Side-chain replacements in a nanobody against an arabinanase C-terminal domain protein

The target is an extracellular endo-alpha-(1->5)-L-arabinanase C-terminal domain-containing protein from Cytophagales: MKTILLFCSLIFGLIFTTKAQTSIDITGTWIVQVETDMGSGTPTFVLKQEGEKITGTYTGTFGTSEVTGTLKGEVLHLEISIDGNTLRYDGTASATELKGKVDLAGMATGTFVGKKK

The starting binder is a nanobody: QVQLVETGGGLVQAGGSLRLSCATSGFSILLASGGWYRQAPGKERELVASINIFGGTDYADSVKGRFTISRDNAKNTISLEMNSLKPDDTAVYYCNILQKPRGRIENWGQGTQVTVSS

Computed backbone of the complex, before any changes:
Amino acid sequence: MKTILLFCSLIFGLIFTTKAQTSIDITGTWIVQVETDMGSGTPTFVLKQEGEKITGTYTGTFGTSEVTGTLKGEVLHLEISIDGNTLRYDGTASATELKGKVDLAGMATGTFVGKKK
Amino acid sequence: QVQLVETGGGLVQAGGSLRLSCATSGFSILLASGGWYRQAPGKERELVASINIFGGTDYADSVKGRFTISRDNAKNTISLEMNSLKPDDTAVYYCNILQKPRGRIENWGQGTQVTVSS
Repeated sequence: MKTILLFCSLIFGLIFTTKAQTSIDITGTWIVQVETDMGSGTPTFVLKQEGEKITGTYTGTFGTSEVTGTLKGEVLHLEISIDGNTLRYDGTASATELKGKVDLAGMATGTFVGKKK
Repeated sequence: QVQLVETGGGLVQAGGSLRLSCATSGFSILLASGGWYRQAPGKERELVASINIFGGTDYADSVKGRFTISRDNAKNTISLEMNSLKPDDTAVYYCNILQKPRGRIENWGQGTQVTVSS
């Protein structure tokens, strides 16, 4: 009987770790630092997450409005409509940080970093 | 279509004050930058003061400490408060609103004359 050595079994065990991290929960109050080519601001987002759906409230320099968006794995998209202008936040999320790029209706572009309050 | 109307110009003695106002209609200034420019006879138009979408301001050195730009997004206005006026401030003053939806859209008013007598 030829003994086939099971050297590969340990490697496959590490590959099959669970991917449950897609259940990141960003519900809460976030203080978001925005830096753009036209200046900076610190809006507050009060977010509620239901599955991949994000809803909430934006409060900042441009007033108060509803937030809509998605979180798909770590991929975050948030959208605010104010006076017919769309503000877009696109990036990544963890339990403690939101970060990415902002587009303020084509009027300003830049980056954001959010921390949970 | 955007319309800009400058008001508040006139004749004033040196050391006096004026408040210029730029009323906008046809679009919201909420996500626009604004500025005041001036042009004296025989000179090129120059930036006097600017205000960005976040309310941050910048001033020409010749007017720092004397002029204050402000915005009122609810009233759709941009204003220039001018104090300690000098004869060298004599010019036509223009309001400018800058939008940037995939490019630049600039709008200018017709201007308001400011004349400072010595």

The site combines target strands, carrying Thr36, Asn85, Leu104 and Met107, with loops carrying Met38 to Gly41 and Phe62. The binder initially meets it with Leu30 and Leu31 in CDR1, Asn52, Ile53 and Phe54 in CDR2, and Gln99, Lys100 and Pro101 in CDR3. Numbering is sequential along each chain, not by an antibody scheme. All structures and outcomes here are model predictions, and experiments might show otherwise.

1. Would Asn52→Ser with Phe54→Trp, both in CDR2, be a gain or a loss for binding? A predicted loss. In the starting design, Asn52 hydrogen-bonds to the backbone of target Met38, while Phe54 nestles among target Thr36, Met38 to Gly41, Phe62 and Leu104. The variant cannot be placed reliably. Serine may be too short or tryptophan too bulky, but the pair does not tell us which.

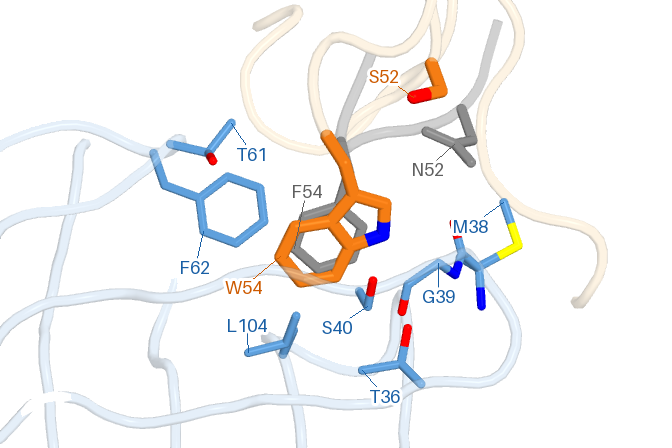
Binder Phe54→Trp and Asn52→Ser near target Met38, Phe62 and Leu104, with old side chains gray, new ones orange and target residues blue. Only one of the repeated predictions is pictured each time, with dashes for its possible hydrogen bonds; the text follows the consensus of the predictions, so the two can differ.

2. Which better describes the CDR1 variant with Ser28→Pro and Leu30→Ile: a stronger binder than the running best, or a weaker one? A weaker one, by prediction. Binder Ser28 has no lasting contact to lose, and Leu30 rests on target Phe62. No dependable pose emerges for the variant. Proline restricts the backbone and isoleucine branches close to it, so either could reshape the loop. The starting design stays.

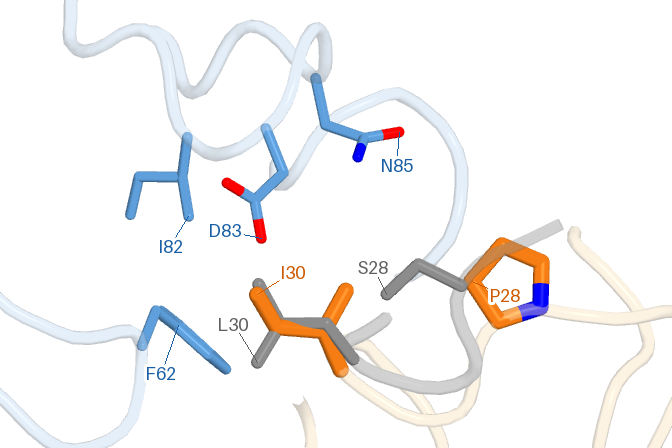
Binder Leu30→Ile and Ser28→Pro beside target Phe62, Ile82 and Asp83.

3. True or false: Gln99→Lys in CDR3 changes binding very little? False; predicted binding improves. Both side chains lie against target Met107, whose thioether may suit lysine's long hydrocarbon stem. Elsewhere, binder Lys100 gains contact with target Met38, and binder Asn73 hydrogen-bonds to the backbone of target Thr61. The benefit may therefore come from a small resettling of the whole interface. This variant becomes the running best.

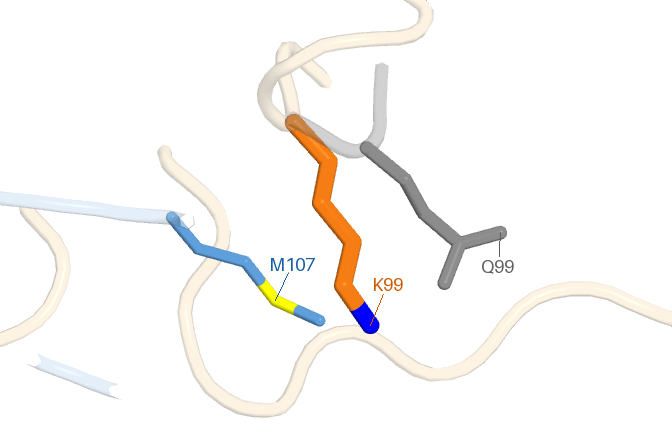
Binder Gln99→Lys next to target Met107.

4. Is binding increased, decreased or unchanged by Ser33→Ile in CDR1 with Lys99→Trp in CDR3? Essentially unchanged in the model. Isoleucine presses on target Met38, which serine only grazes, and tryptophan takes over the contact with target Met107. Binder Ser28 and Asn52 gain hydrogen bonds, but other contacts disappear, including that of binder Leu31 with target Met107. These changes may cancel, and neither replacement is kept.

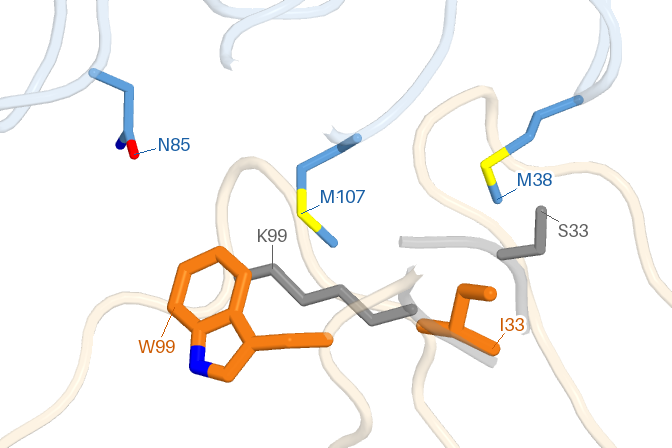
Binder Lys99→Trp and Ser33→Ile with target Met38, Asn85 and Met107.

5. Does Leu31→Gln in CDR1 with Leu98→Ile in CDR3 disrupt association with the target? Yes, the predicted disruption is severe. In the running best, Leu31 sits in a mostly greasy patch of target Phe62, Asn85, Leu87 and Met107, and Leu98 leans on target Met38. The variant has no trustworthy pose. Burying glutamine's polar amide in that patch is a likely cost, though the altered branching at 98 could contribute.

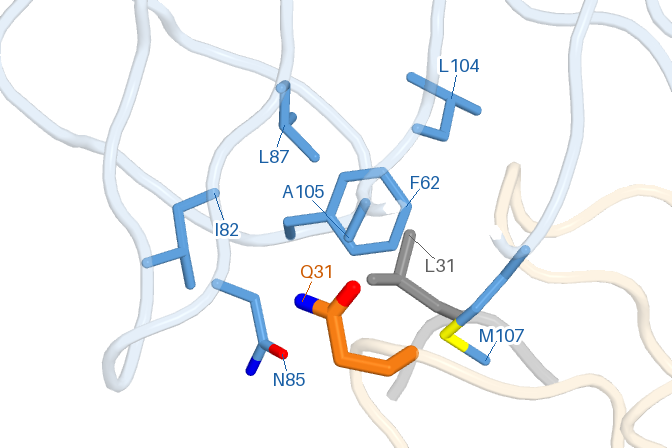
Binder Leu31→Gln among target Phe62, Ile82, Asn85, Leu87 and Met107.

6. Would Phe54→Glu in CDR2 with Lys100→Leu in CDR3 be a gain or a loss? A large predicted loss. The ring of binder Phe54 covers target Gly39 to Gly41, Phe62 and Leu104, while Lys100 forms a salt bridge with target Asp37 and touches both interface methionines. The model finds no convincing arrangement for the variant. Glutamate would bring charge to a largely nonpolar spot, and leucine cannot form the salt bridge, so both are plausible causes.

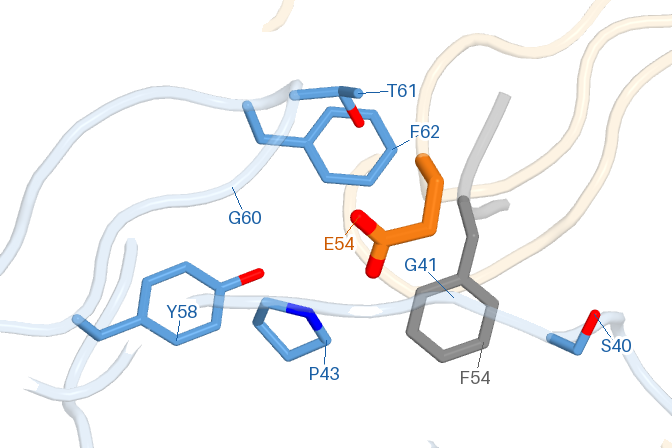
Binder Phe54→Glu near target Ser40, Gly41, Thr61 and Phe62.

7. Is the CDR1 variant Ser33→Pro a stronger binder than the running best, or a weaker one? It is predicted to be weaker. Proline turns serine's faint touch on target Met38 into real packing. However, binder Asn52 loses target Gly39, and binder Phe54 loses both target Val34 and its backbone hydrogen bond to target Thr61. The rigid ring apparently buys one contact while unsettling neighbouring CDR2.

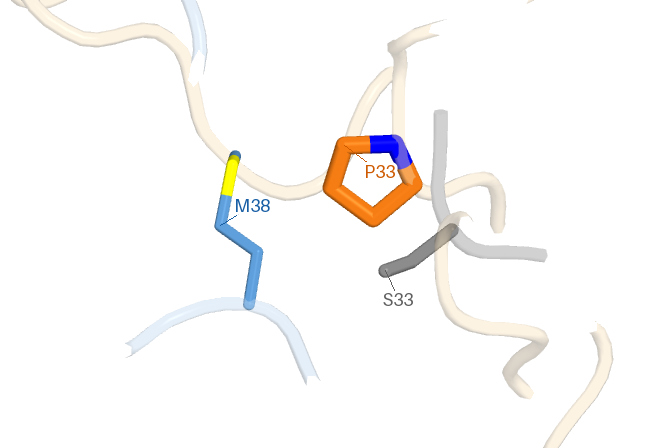
Binder Ser33→Pro beside target Met38.

8. True or false: Ser33→His in CDR1 with Ile53→Ser in CDR2 makes little difference to binding? False; computed binding deteriorates. Histidine packs against target Met38, as binder Asn52 and Phe54 now do too. But where Ile53 lies against target Met38 and Phe62, serine merely brushes Thr61 and Phe62, and binder Phe54 slips off target Val34 and Gly41. Lost hydrophobic bulk at 53 is a reasonable explanation, although histidine may share the blame.

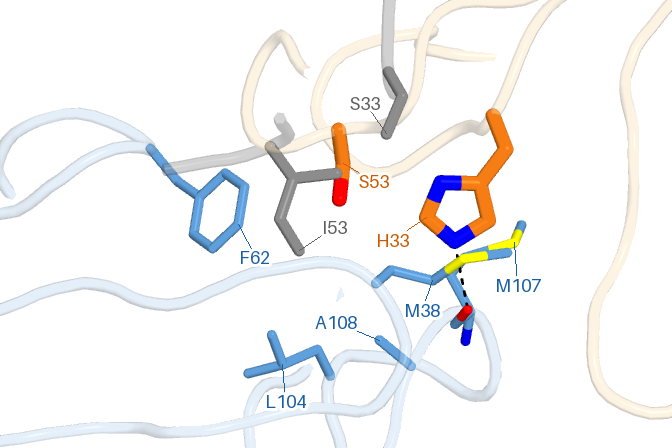
Binder Ile53→Ser and Ser33→His with target Met38, Phe62, Leu104 and Met107.

9. How would you classify binding after Phe54→Leu in CDR2: increased, decreased or unchanged? Decreased, the model predicts. Leucine keeps much of the ring's neighbourhood, including target Phe62 and Leu104, and the backbone hydrogen bond to target Thr61 survives. It no longer reaches target Thr36 or Gly39, and binder Ile53 loses target Phe62. With only one replacement here, we can infer that hydrophobicity alone falls short: a flat ring seems to cover this glycine-rich loop better.

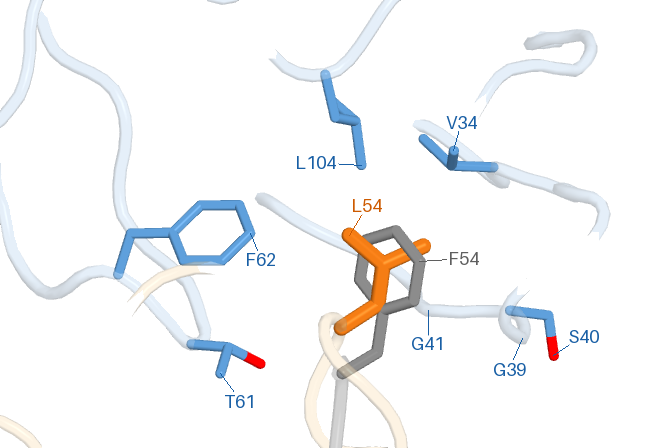
Binder Phe54→Leu among target Val34, Gly39 to Gly41, Phe62 and Leu104.

10. Does Asn52→Arg in CDR2 with Arg102→Gly in CDR3 disrupt association? No, association is predicted to be promoted. Asn52 in the running best touches target Gly39, whereas arginine lies against target Met38, perhaps using its long stem. Neither residue at 102 holds a steady contact. Binder Ser28 now packs against and hydrogen-bonds to target Asp83, and binder Ile53 trades target Met38 for Met107, while Leu31 and Phe54 each shed a contact. We cannot divide the credit, and both replacements enter the running best.

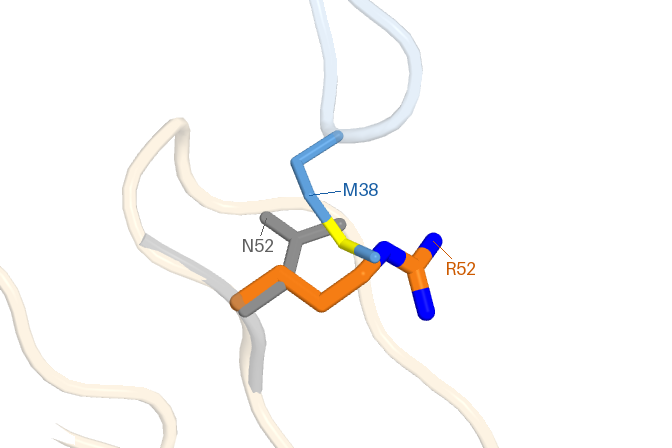
Binder Asn52→Arg beside target Met38, with the old binder laid onto the new pose.

11. Would Leu30→Ile with Gly34→Ala, both in CDR1, be a gain or a loss? A predicted gain. Isoleucine touches target Phe62 and Ile82 just as leucine does, and position 34 stays clear of the target, so the contacts do not explain the result. Alanine might steady the binder, or isoleucine might fit more snugly. Ile30 also appears in the weaker second variant, so its partner replacement or its background evidently matters. Both replacements are carried forward.

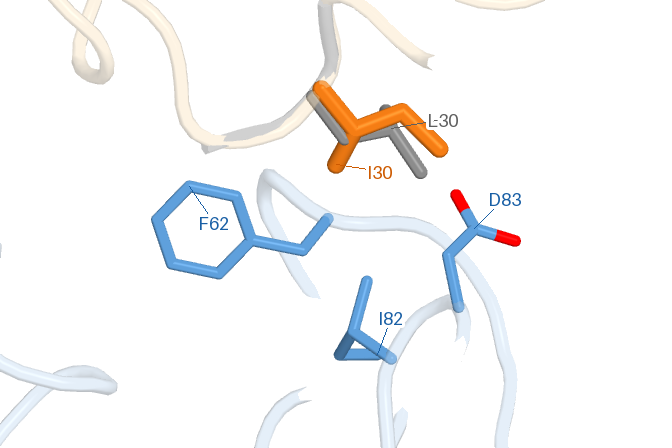
Binder Leu30→Ile near target Phe62, Ile82 and Asp83.

12. With Ile30→Leu in CDR1 and Pro101→Thr in CDR3, do we have a stronger binder than the running best, or a weaker one? A much weaker one, by prediction. Binder Ile30 rests on target Phe62 and Ile82, and Pro101 on target Asn85 and Met107. The variant's placement is too uncertain to read. Since leucine at 30 serves in earlier running bests, suspicion falls more on the loss of proline's compact, loop-stiffening ring, though this pair cannot prove it.

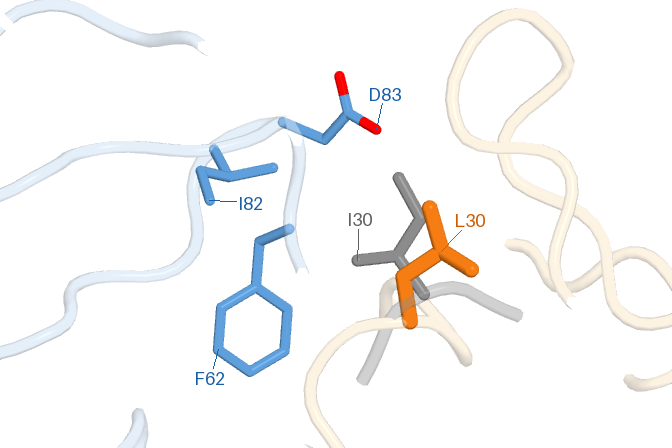
Binder Ile30→Leu near target Phe62, Ile82 and Asp83.

13. True or false: Leu31→Tyr in CDR1 hardly changes binding? False; predicted binding deteriorates sharply. Leucine fits among target Phe62, Ile82, Asn85 and Leu87, and with tyrosine no reliable pose remains. The larger, rigid ring and its hydroxyl probably cannot be accommodated. Taken with the glutamine variant, this suggests a patch that wants a nonpolar side chain of moderate size.

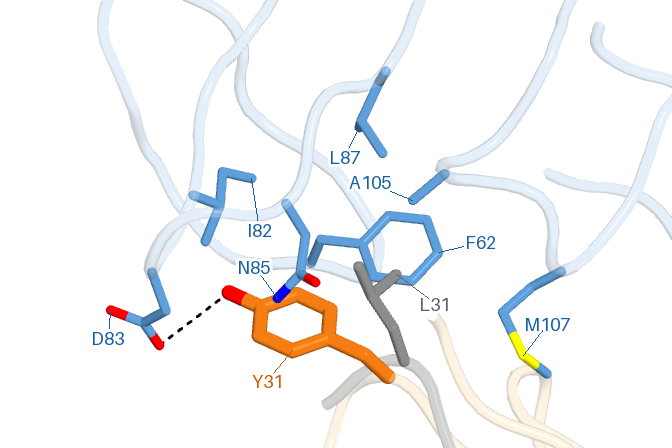
Binder Leu31→Tyr among target Phe62, Ile82, Asn85 and Leu87.

14. Is binding increased, decreased or unchanged by Ser33→Thr in CDR1 with Ile53→Tyr in CDR2? Greatly decreased in the model. Threonine, like serine, scarcely reaches target Met38. Tyrosine keeps isoleucine's contacts with target Phe62 and Met107 and adds Met38 and Leu104, while binder Phe54 loses target Gly41. The added contacts do not account for so large a drop. Tyrosine may crowd its neighbour, but its effect is not separated from threonine's.

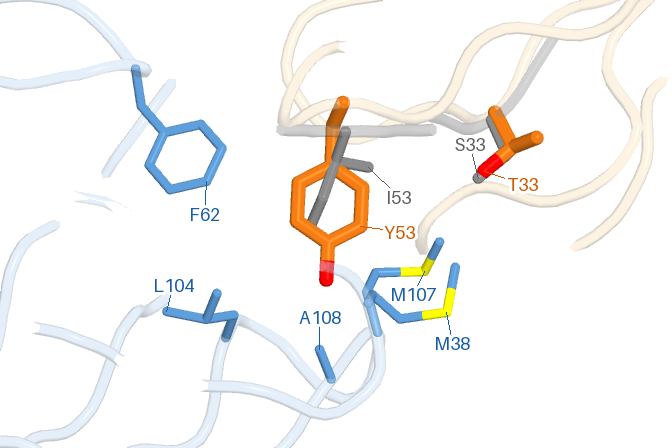
Binder Ile53→Tyr and Ser33→Thr with target Met38, Phe62, Leu104 and Met107.

15. Does Ser33→Ala in CDR1 with Phe54→Leu in CDR2 disrupt association? Yes, modelled association is disrupted. Alanine leaves the marginal contact with target Met38 as it is. Leucine gains a backbone-to-backbone hydrogen bond with that methionine and keeps most of the ring's contacts, but loses target Gly41. This agrees with the earlier single replacement at 54, again suggesting that leucine covers the target loop less well.

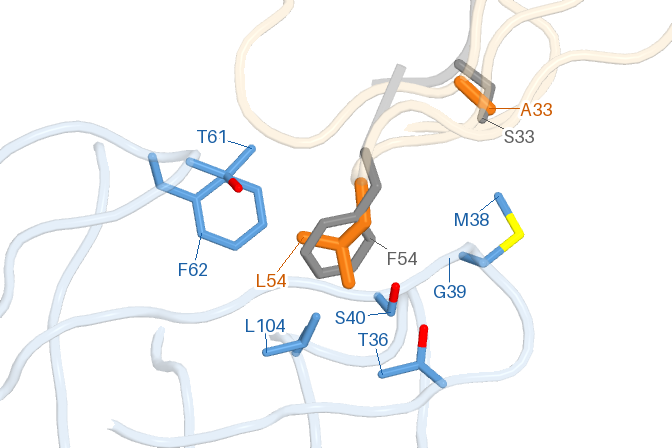
Binder Phe54→Leu and Ser33→Ala near target Met38, Gly39, Phe62 and Leu104.

16. Would Lys99→Arg with Gly102→Arg, both in CDR3, be a gain or a loss? A large predicted loss. Arg99 gives up lysine's contact with target Met107, while Arg102 reaches target Gly106, where glycine has no steady partner. Binder Ile53 and Asn73 pick up contacts, but Ile30 leaves target Phe62 and Ile82, and Ser28 stops packing on target Asp83. Keeping the charge at 99 does not preserve the fit in this pair, which seems to tilt CDR1 away from its patch.

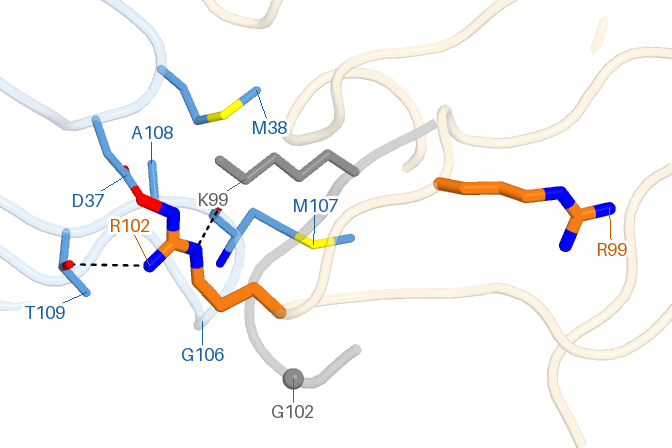
Binder Gly102→Arg and Lys99→Arg near target Gly106 and Met107, with the old binder laid onto the new pose.

17. Which better describes the CDR3 variant Pro101→Phe: a stronger binder than the running best, or a weaker one? The prediction is a much weaker one. Proline tucks against target Asn85 and Met107, and the phenylalanine variant finds no credible pose. A bigger hydrophobic group is no substitute here. As with threonine, the loop may miss proline's backbone constraint or its compact fit.

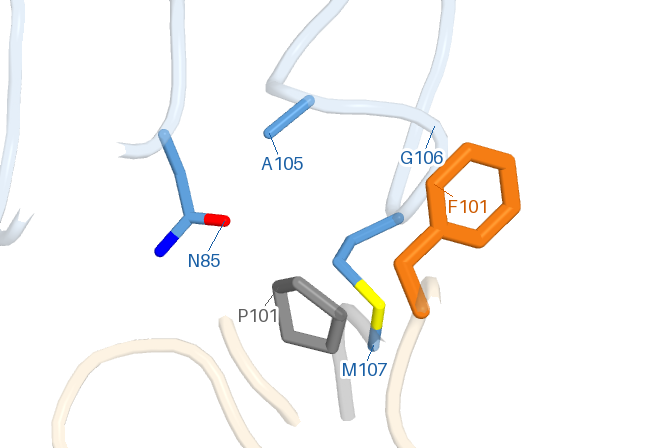
Binder Pro101→Phe near target Asn85 and Met107, with the variant laid onto the earlier design's pose.

The best design overall is the eleventh variant, carrying Leu30→Ile, Gly34→Ala, Asn52→Arg, Gln99→Lys and Arg102→Gly: QVQLVETGGGLVQAGGSLRLSCATSGFSIILASAGWYRQAPGKERELVASIRIFGGTDYADSVKGRFTISRDNAKNTISLEMNSLKPDDTAVYYCNILKKPGGRIENWGQGTQVTVSS

It is predicted to bind far better than the starting design, with moderate confidence in the modelled interface.

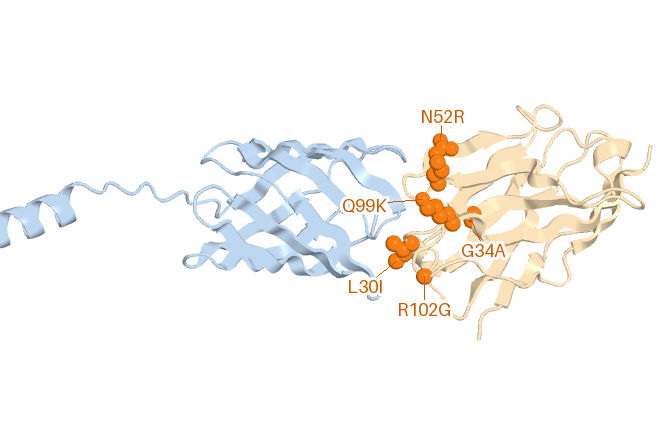
The whole final complex, with the target pale blue, the binder pale orange and side chains that differ from the start as orange spheres.

What does this target want from a binder? The predictions favor closely fitted, mostly nonpolar packing around target Phe62 and Met107. On the binder, that means medium aliphatic side chains at 30 and 31 for the patch of target Phe62, Ile82 and Leu87, and isoleucine at 53 between target Phe62 and Met107. It also means phenylalanine at 54 over target Gly39 to Gly41, and proline at 101 against target Asn85 and Met107.

Around that core, the predictions favor lysine at binder position 99 beside target Met107, and the best design has Ser28 hydrogen-bonding to target Asp83. Arg52 with Gly102, and Ile30 with Ala34, are supported only as pairs. The predictions argue against large rings at binder positions 31 and 101, leucine at 54 and proline at 33. Less directly, they discourage polar or charged side chains at 31, 53 and 54, and added bulk at 53 and 54. Extra contact with target Met38 is not in itself a sign of better predicted binding, especially when CDR1 or Phe54 loses its hold in exchange.